Designing a nanobody against the Anatolevirus minor tail protein

Target, the minor tail protein from Anatolevirus: MTISAKPAIIFADIVLSVGRETRIGFRLFDRERTPIDVSGARASITVTDRHKALLLTAEGVAQDNTVMFFLESPQTVPDVGEYVATIDQNPFNQPRVAQGLVRFDRTATR

Starting nanobody, numbered sequentially along the chain: QVQLQESGGGLVQAGGSLRLSCAASGNISSLYTMGWYRQAPGKEREFVAAISEGGDTYYADSVKGRFTISRDNAKNTVYLQMNSLKPEDTAVYYCASLSRGYWGQGTQVTVSS

Predicted starting complex, target first:
């Protein structure tokens, strides 16, 4: 599978539930608002604290113009982290598709 | 530590069927979403199918209608029923815990014409 256009990076914050799985999805478009078919691409996400210490990493599901991640937050986390999501066609082309802050939700109201 | 062990691969004629199994063992509190990926020689690993803890299923377009993913939570086992196999399905098939990042060692599936 070859991605013919560079995805416009999504700048969005996400919320992960501590102690259970959260599903996070991104719909990908180029800079001209055309959906990008990412079927067959390897998708990955990395979540760190503000000092770049790794909190979790996961591989996702890339299908049509969507990348979807299923993330389990560790029990011990900061109040806020950061994430980067990438797609990987080969070792030389791993564009970022989304990035932002991560808030970790520990409240019983969830 | 969680270990994932695939089984059920082998050589099969085009049009045939195989059933892959993925048994999870170790320190298991919940596996959440589990899935299958495959990698053919010289290609990147690609998504095949996934199943959530609640039973929701996801399939790559290339296998939709031919493959069925299922799970048996009492046995901590995920299955991939592969019907109407094509030579293009030839690959090493990997079981994965998507949310925890655990991967099996893979099982070879070879579909001959």
């Amino acid at each position: 599978m070859t991605i013919s256009a560079k995805p416009a990076i999504i700048f969005a914050d996400i919320v992960l539930s501590v102690g259970r799985e959260t599903r996070i999805g991104f719909r990908l478009f180029d800079r001209e608002r055309t959906p990008i078919d990412v079927s067959g691409a390897r998708a990955s996400i990395t979540v760190t604290d503000r000092h770049k210490a790794l909190l979790l990493t996961a591989e996702g599901v890339a299908q049509d113009n969507t990348v979807m991640f299923f993330l389990e937050s560790p029990q011990t986390v900061p109040d806020v982290g950061e994430y980067v999501a990438t797609i990987d066609q080969n070792p030389f082309n791993q564009p970022r598709v989304a990035q932002g802050l991560v808030r970790f939700d520990r409240t019983a109201t969830r | 530590q969680v270990q994932l062990q695939e089984s059920g691969g082998g050589l099969v004629q085009a049009g045939g069927s195989l059933r892959l199994s993925c048994a999870a063992s170790g320190n298991i509190s919940s596996l959440y979403t589990m899935g299958w990926y495959r990698q053919a020689p010289g290609k990147e690993r690609e998504f095949v199918a996934a199943i959530s803890e609640g039973g929701d299923t996801y399939y790559a377009d290339s296998v939709k209608g031919r493959f069925t993913i299922s799970r048996d939570n009492a046995k901590n086992t995920v299955y991939l029923q592969m019907n109407s196999l094509k030579p293009e399905d030839t690959a090493v098939y990997y079981c994965a815990s998507l949310s925890r990042g655990y991967w099996g060692q893979g099982t070879q599936v070879t579909v001959s014409s």

All structures and binding outcomes here are computed predictions, with no experimental measurements behind them.

1. Tyr58→Trp in the nanobody's CDR2 is predicted to benefit binding relative to the starting design. Tyrosine hydrogen-bonds to target Arg23 and rests against Met68 and Phe70, whereas tryptophan lies against Arg23 and Phe70 without that bond. The broader ring probably covers these two side chains well enough to repay the loss. This mutant becomes the template, the design on which further changes are made.

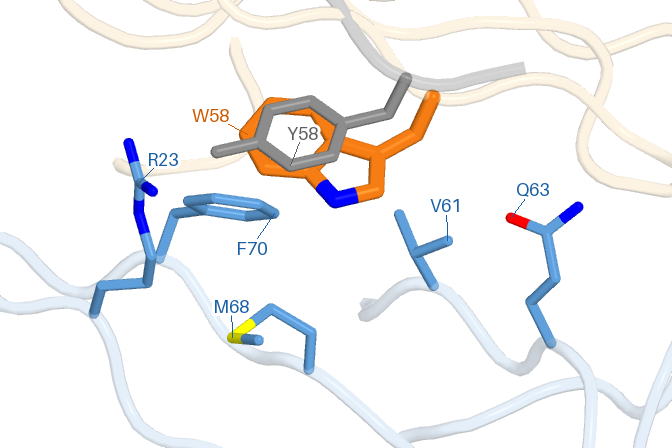
Tyr58→Trp near target Arg23, Met68 and Phe70, with the old side chain gray, the new one orange and target residues blue. Throughout, dashed lines are the polar contacts of just the one model drawn; the description keeps to bonds found in a majority of the models.

2. Summary for Trp58→Ile/Leu98→Thr: a large predicted setback. In the template both residues touch target Phe70, and Trp58 also meets target Arg23, but the mutant cannot be placed reliably on the target. Shrinking both may remove too much nonpolar surface around Phe70. The template stays.

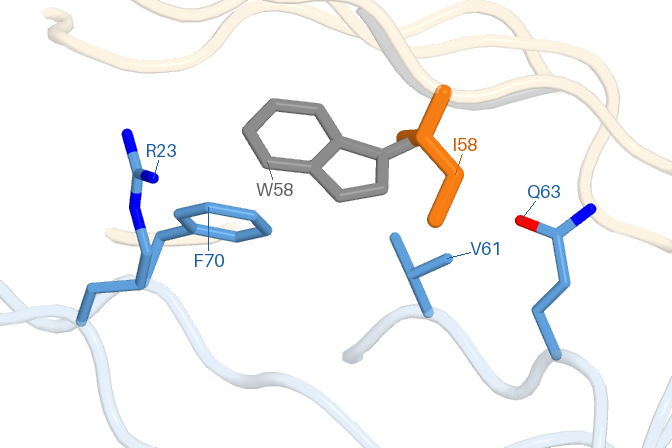
Trp58→Ile, laid onto the template's pose, near target Arg23, Val61 and Phe70.

3. Introduce Leu98→Ile in CDR3 and what you get is a decline in predicted binding. Leucine sits against target Phe70, while isoleucine only grazes it, along with Ala58, Glu59 and Val61. Since the two are isomers, shape is the likely cause: branching next to the backbone may fit poorly here. Leucine is kept.

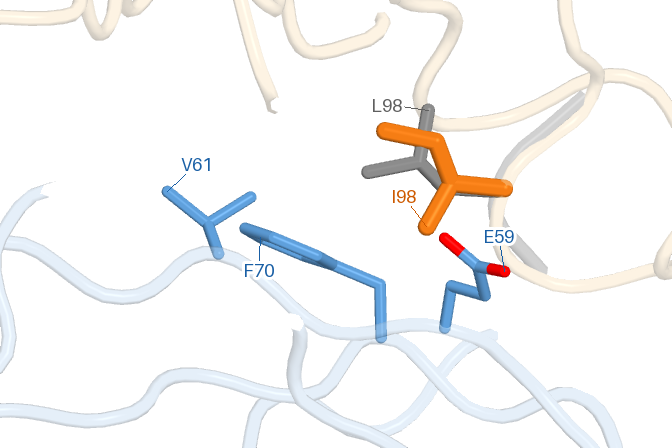
Leu98→Ile beside target Glu59, Val61 and Phe70.

4. Tyr32→Gln in CDR1 is expected to be neutral for binding. Tyrosine hydrogen-bonds to the backbone of target Gly19 and contacts Arg20, Glu21 and Glu72. Glutamine keeps the Glu21 contact and hydrogen-bonds to Glu72, an apparently even trade that suggests the ring is dispensable. The template is unchanged.

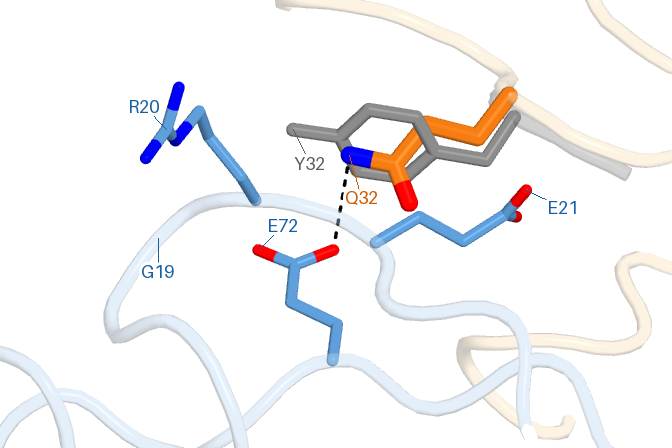
Tyr32→Gln beside target Gly19, Arg20, Glu21 and Glu72.

5. Summary for Tyr32→Asp/Ser52→Asp/Leu98→His: a major setback in the prediction, with no dependable bound arrangement. Aspartate at 32 would face target Glu21 and Glu72, inviting repulsion, and histidine would put a polar ring where leucine meets target Phe70. Binder Ser52 only brushes target Arg23 in the template. The blame cannot be divided, and all three changes are dropped.

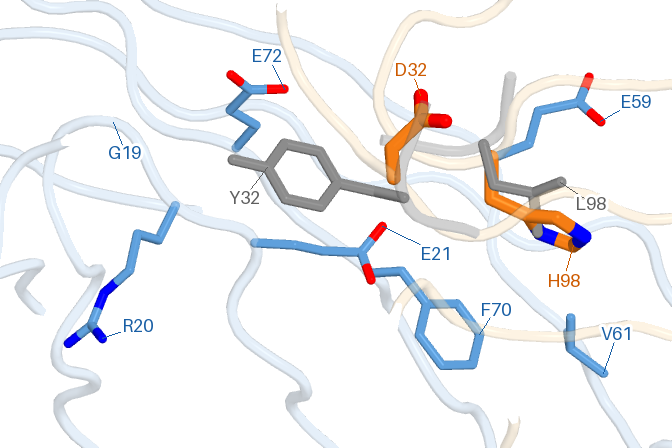
Leu98→His and Tyr32→Asp near target Glu21, Phe70 and Glu72.

6. Introduce Leu31→Gly/Asp56→Glu/Leu98→Met and you get an improvement in modelled binding. Gly31 lightly touches target Glu21, where leucine has no consistent contact. Glu56 preserves the salt bridge to target Arg23, and flexible, unbranched Met98 preserves the contact with target Phe70. Elsewhere, binder Tyr32 gains a hydrogen bond to target Glu72, while binder Tyr37 loses one to target Gly60. No single change can be credited, and all three enter the template.

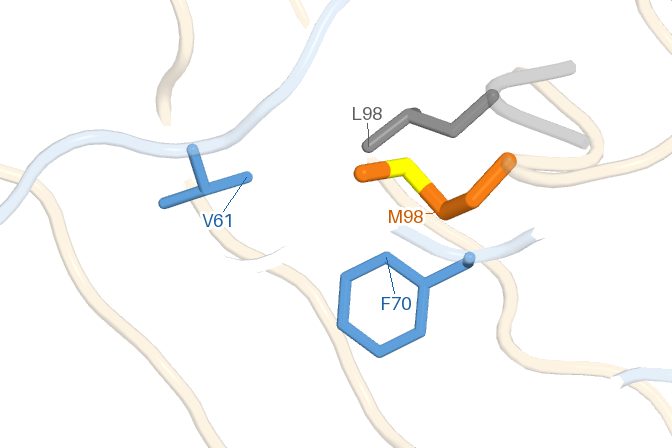
Leu98→Met beside target Val61 and Phe70.

7. Trp58→Glu/Ser99→Asn is predicted to be strongly detrimental relative to the template, and no convincing complex emerges. Glutamate removes the ring covering target Arg23 and Phe70. Asparagine enlarges a serine that hydrogen-bonds to target Glu21 and nestles against Phe70 and Leu71. Either could be responsible, and neither is kept.

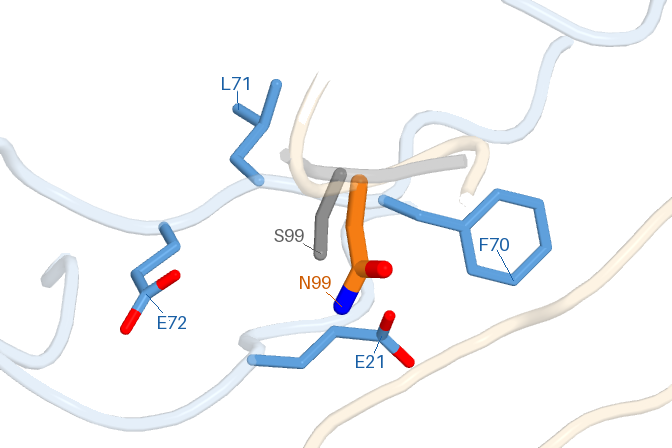
Ser99→Asn, laid onto the template's pose, near target Glu21, Phe70, Leu71 and Glu72.

8. Summary for Ser99→Tyr: a severe predicted setback. The nanobody no longer finds a reliable position on the target, this time from a single change. Serine fits closely among target Glu21, Phe70 and Leu71, where there is probably no room for a phenol ring. Serine stays.

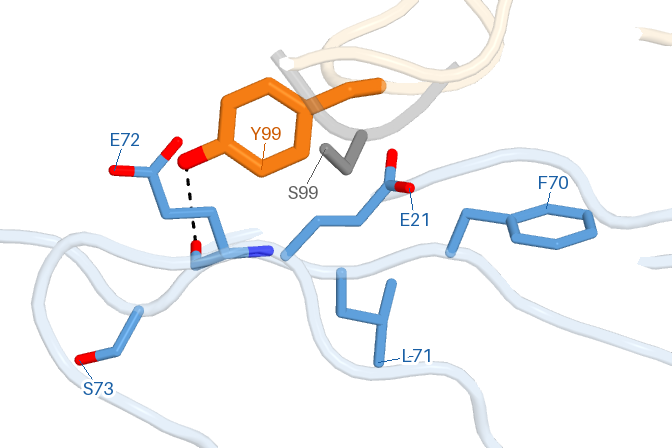
Ser99→Tyr among target Glu21, Phe70, Leu71, Glu72 and Ser73.

9. Introduce Tyr32→Asn/Trp58→Val and the result is a steep decline in computed binding. Asn32 only skims target Glu21 and Glu72, losing the hydrogen bond to the latter. Val58 gives up target Arg23 and Phe70 for faint contact with Val61 and Gln63. New framework hydrogen bonds to target Gly60 and Gln63 do not compensate. Losing the large ring at 58 is a plausible cause, though it is not isolated, and the template stands.

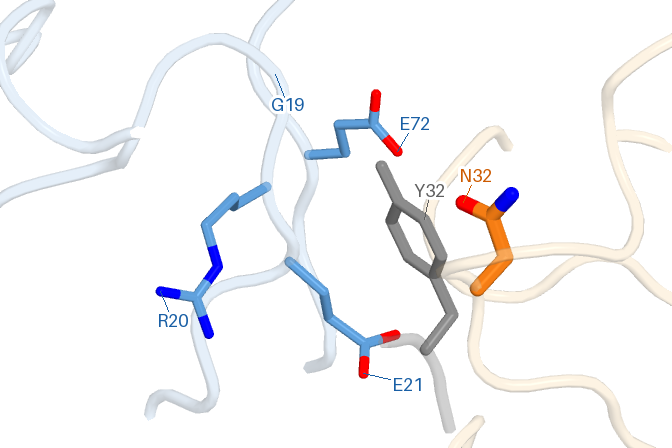
Tyr32→Asn near target Gly19, Arg20, Glu21 and Glu72.

10. Tyr32→Ser is expected to be beneficial for binding. Serine abandons target Glu72 and hardly reaches Glu21, so its own contacts do not explain the gain. Elsewhere, binder Tyr37 picks up target Glu59 and a hydrogen bond to the Gly60 backbone, and binder Met98 also meets Gly60. Binder Ser99 loses its hydrogen bond to target Glu21 and its packing against Phe70. The smaller residue may let the nanobody settle differently, and this is the new template.

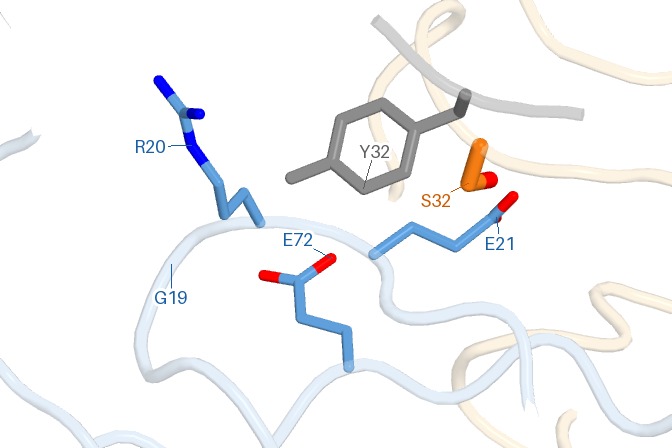
Tyr32→Ser near target Gly19, Arg20, Glu21 and Glu72.

11. Summary for Thr33→Ala/Glu53→Gly: a predicted improvement. Ala33 keeps the backbone hydrogen bond to target Glu21 and the contact with Phe70, shedding threonine's side-chain bond to Glu21. Binder position 53 has no lasting contact before or after. The salt bridge from binder Arg45 to target Glu59 disappears, as do the contact of binder Trp58 with target Arg23 and the backbone bond from binder Tyr59 to target Gln63. These losses leave the gain unexplained, but both changes join the template.

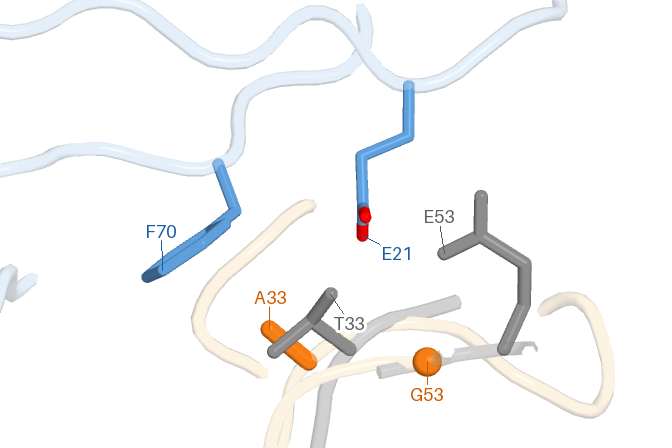
Thr33→Ala and Glu53→Gly with target Glu21 and Phe70.

12. Introduce Ser32→Asn/Met98→Asp/Ser99→Ala and predicted binding falls sharply, leaving no trustworthy pose. In the template, Ser32 grazes target Glu21, Met98 lies against target Gly60, and Ser99 pairs its backbone with those of target Phe70 and Glu72. Aspartate at 98 is a reasonable suspect, as it would bring negative charge near target Glu59, but the other changes may contribute. None is carried forward.

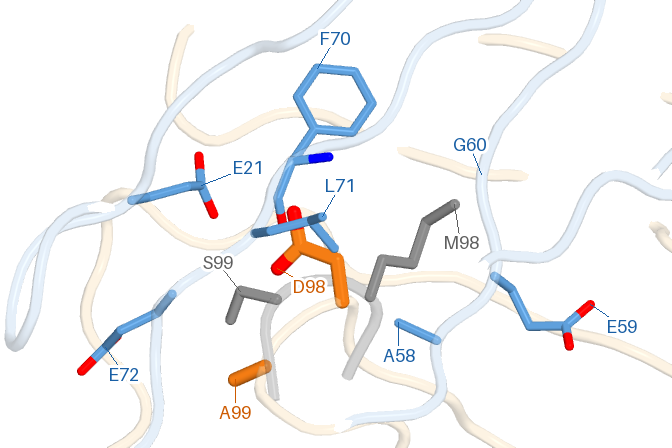
Met98→Asp and Ser99→Ala, laid onto the template's pose, near target Glu59, Gly60, Phe70 and Glu72.

13. Ser52→Arg is predicted to be highly detrimental to binding. Serine makes only glancing contact with target Arg23 and Phe70. Arginine leans on Phe70 and forms a salt bridge with target Glu21, but also puts its positive charge close to Arg23. CDR3 gains backbone bonds to target Thr57 and Glu59 while losing the one from Ser99 to target Phe70. Repulsion and a displaced loop may outweigh the additions, and the template keeps serine.

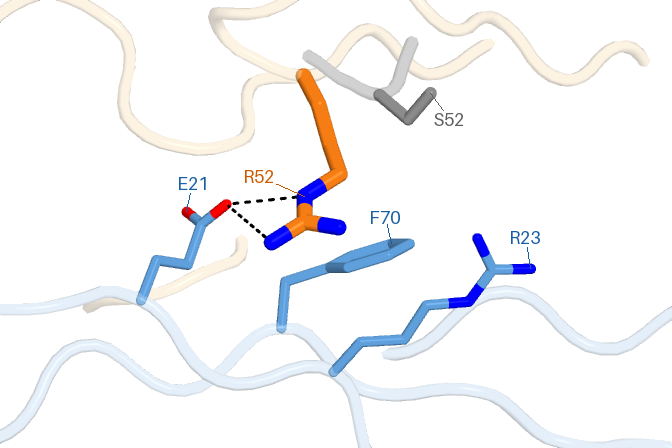
Ser52→Arg beside target Glu21, Arg23 and Phe70.

14. Summary for Ser29→Thr/Ser99→Thr/Arg100→Ile: a computed setback. Thr29 still just brushes target Glu72. Thr99 presses against target Glu21 and Phe70 and keeps the backbone bond to Glu72, but loses the one to Phe70. Ile100 still touches Glu72, though without a complementary charge. Either loss could matter, and the mutant is set aside.

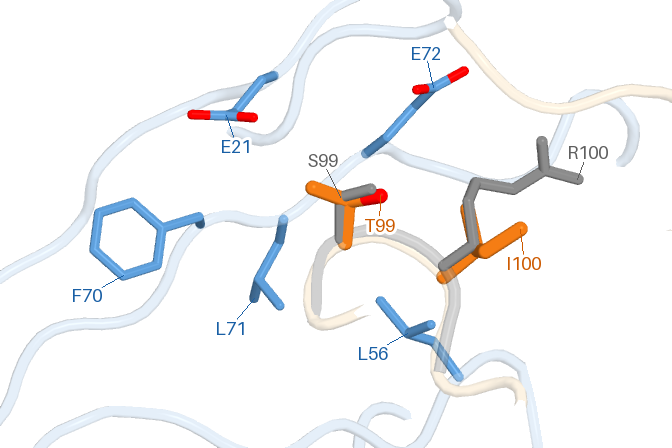
Ser99→Thr and Arg100→Ile near target Glu21, Phe70 and Glu72.

15. Introduce Ala33→His and what you get is a large decline in expected binding. Histidine retains alanine's contacts and adds both packing and a hydrogen bond with target Glu21, and further contacts appear elsewhere. The contacts therefore do not account for the result, though burying a bulky polar ring may be costly. Alanine remains.

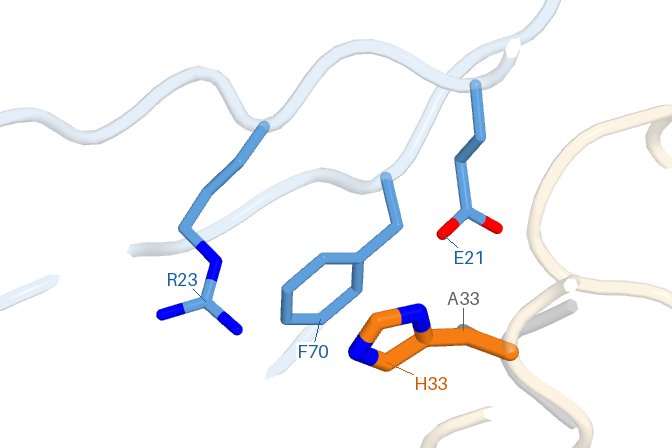
Ala33→His beside target Glu21, Arg23 and Phe70.

16. Ala33→Ser is predicted to be detrimental relative to the template. Serine keeps the backbone bond to target Glu21 and the Phe70 contact, and its hydroxyl adds a bond to Glu21. Threonine and histidine make such a bond too, so it may not repay the cost of stripping water from the polar groups. The template again keeps alanine.

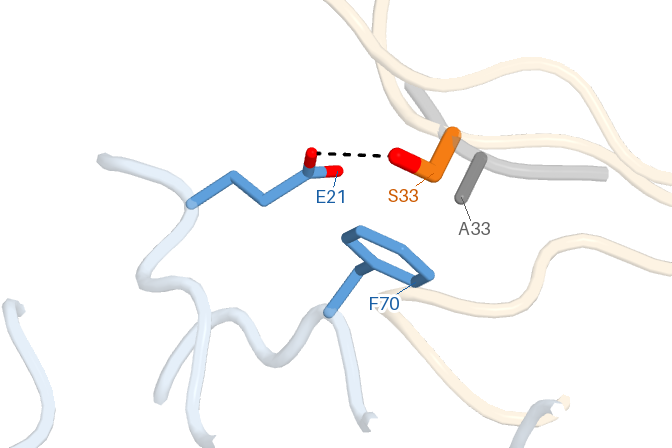
Ala33→Ser beside target Glu21 and Phe70.

17. Summary for Ser99→Tyr on the current template: a large predicted setback, as in mutant 8. Serine now touches target Glu21 and pairs with the backbone of Phe70 and Glu72, whereas tyrosine yields no credible complex. Its bulk probably prevents that close approach, and the change is discarded.

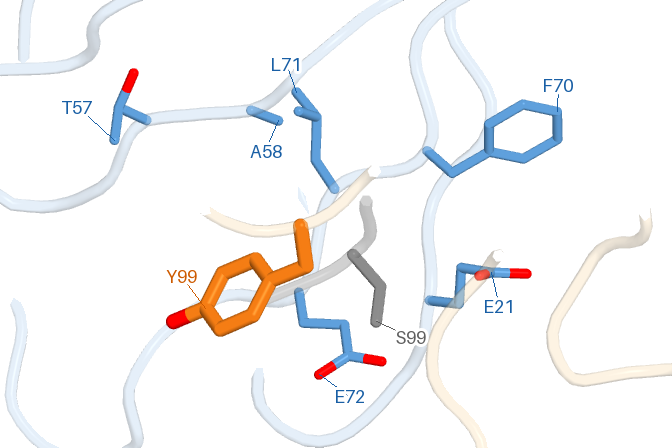
Ser99→Tyr near target Glu21, Thr57, Ala58, Phe70 and Glu72.

The best design overall is mutant 11, carrying Leu31→Gly/Tyr32→Ser/Thr33→Ala/Glu53→Gly/Asp56→Glu/Tyr58→Trp/Leu98→Met. It is predicted to bind far better than the starting nanobody, and its interface is modelled with confidence.

Final sequence: QVQLQESGGGLVQAGGSLRLSCAASGNISSGSAMGWYRQAPGKEREFVAAISGGGETWYADSVKGRFTISRDNAKNTVYLQMNSLKPEDTAVYYCASMSRGYWGQGTQVTVSS

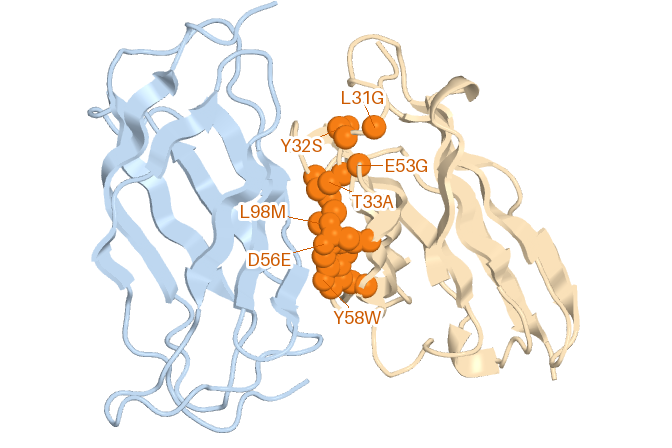
The final complex, with the target pale blue, the nanobody pale orange and side chains that differ from the start as orange spheres.

Against this target, the predictions favor a binder built around target Phe70. Binder position 58 does best with a large aromatic: the final tryptophan covers target Val61, Gln63 and Phe70 and hydrogen-bonds to Gln63. Small residues are favored where the binder's backbone makes the bonds, with alanine at 33 facing target Glu21 and serine at 99 pairing with target Phe70 and Glu72. Position 98 suits methionine or leucine, and position 32 prefers serine to tyrosine. Around this core, an acidic residue at 56 pairs with target Arg23, and binder Arg100 meets target Glu72. From the framework, Tyr37 and Trp103 lie against target Glu59, and Phe47 against target Val61.

The predictions argue against bulk at 99, arginine at 52, serine or histidine at 33 and isoleucine at 98. Smaller residues at 58 and polar ones at 98 also fare badly, though only tested alongside other changes. An extra hydrogen bond or salt bridge to target Glu21 is no guarantee of better predicted binding, and close fit appears to matter more.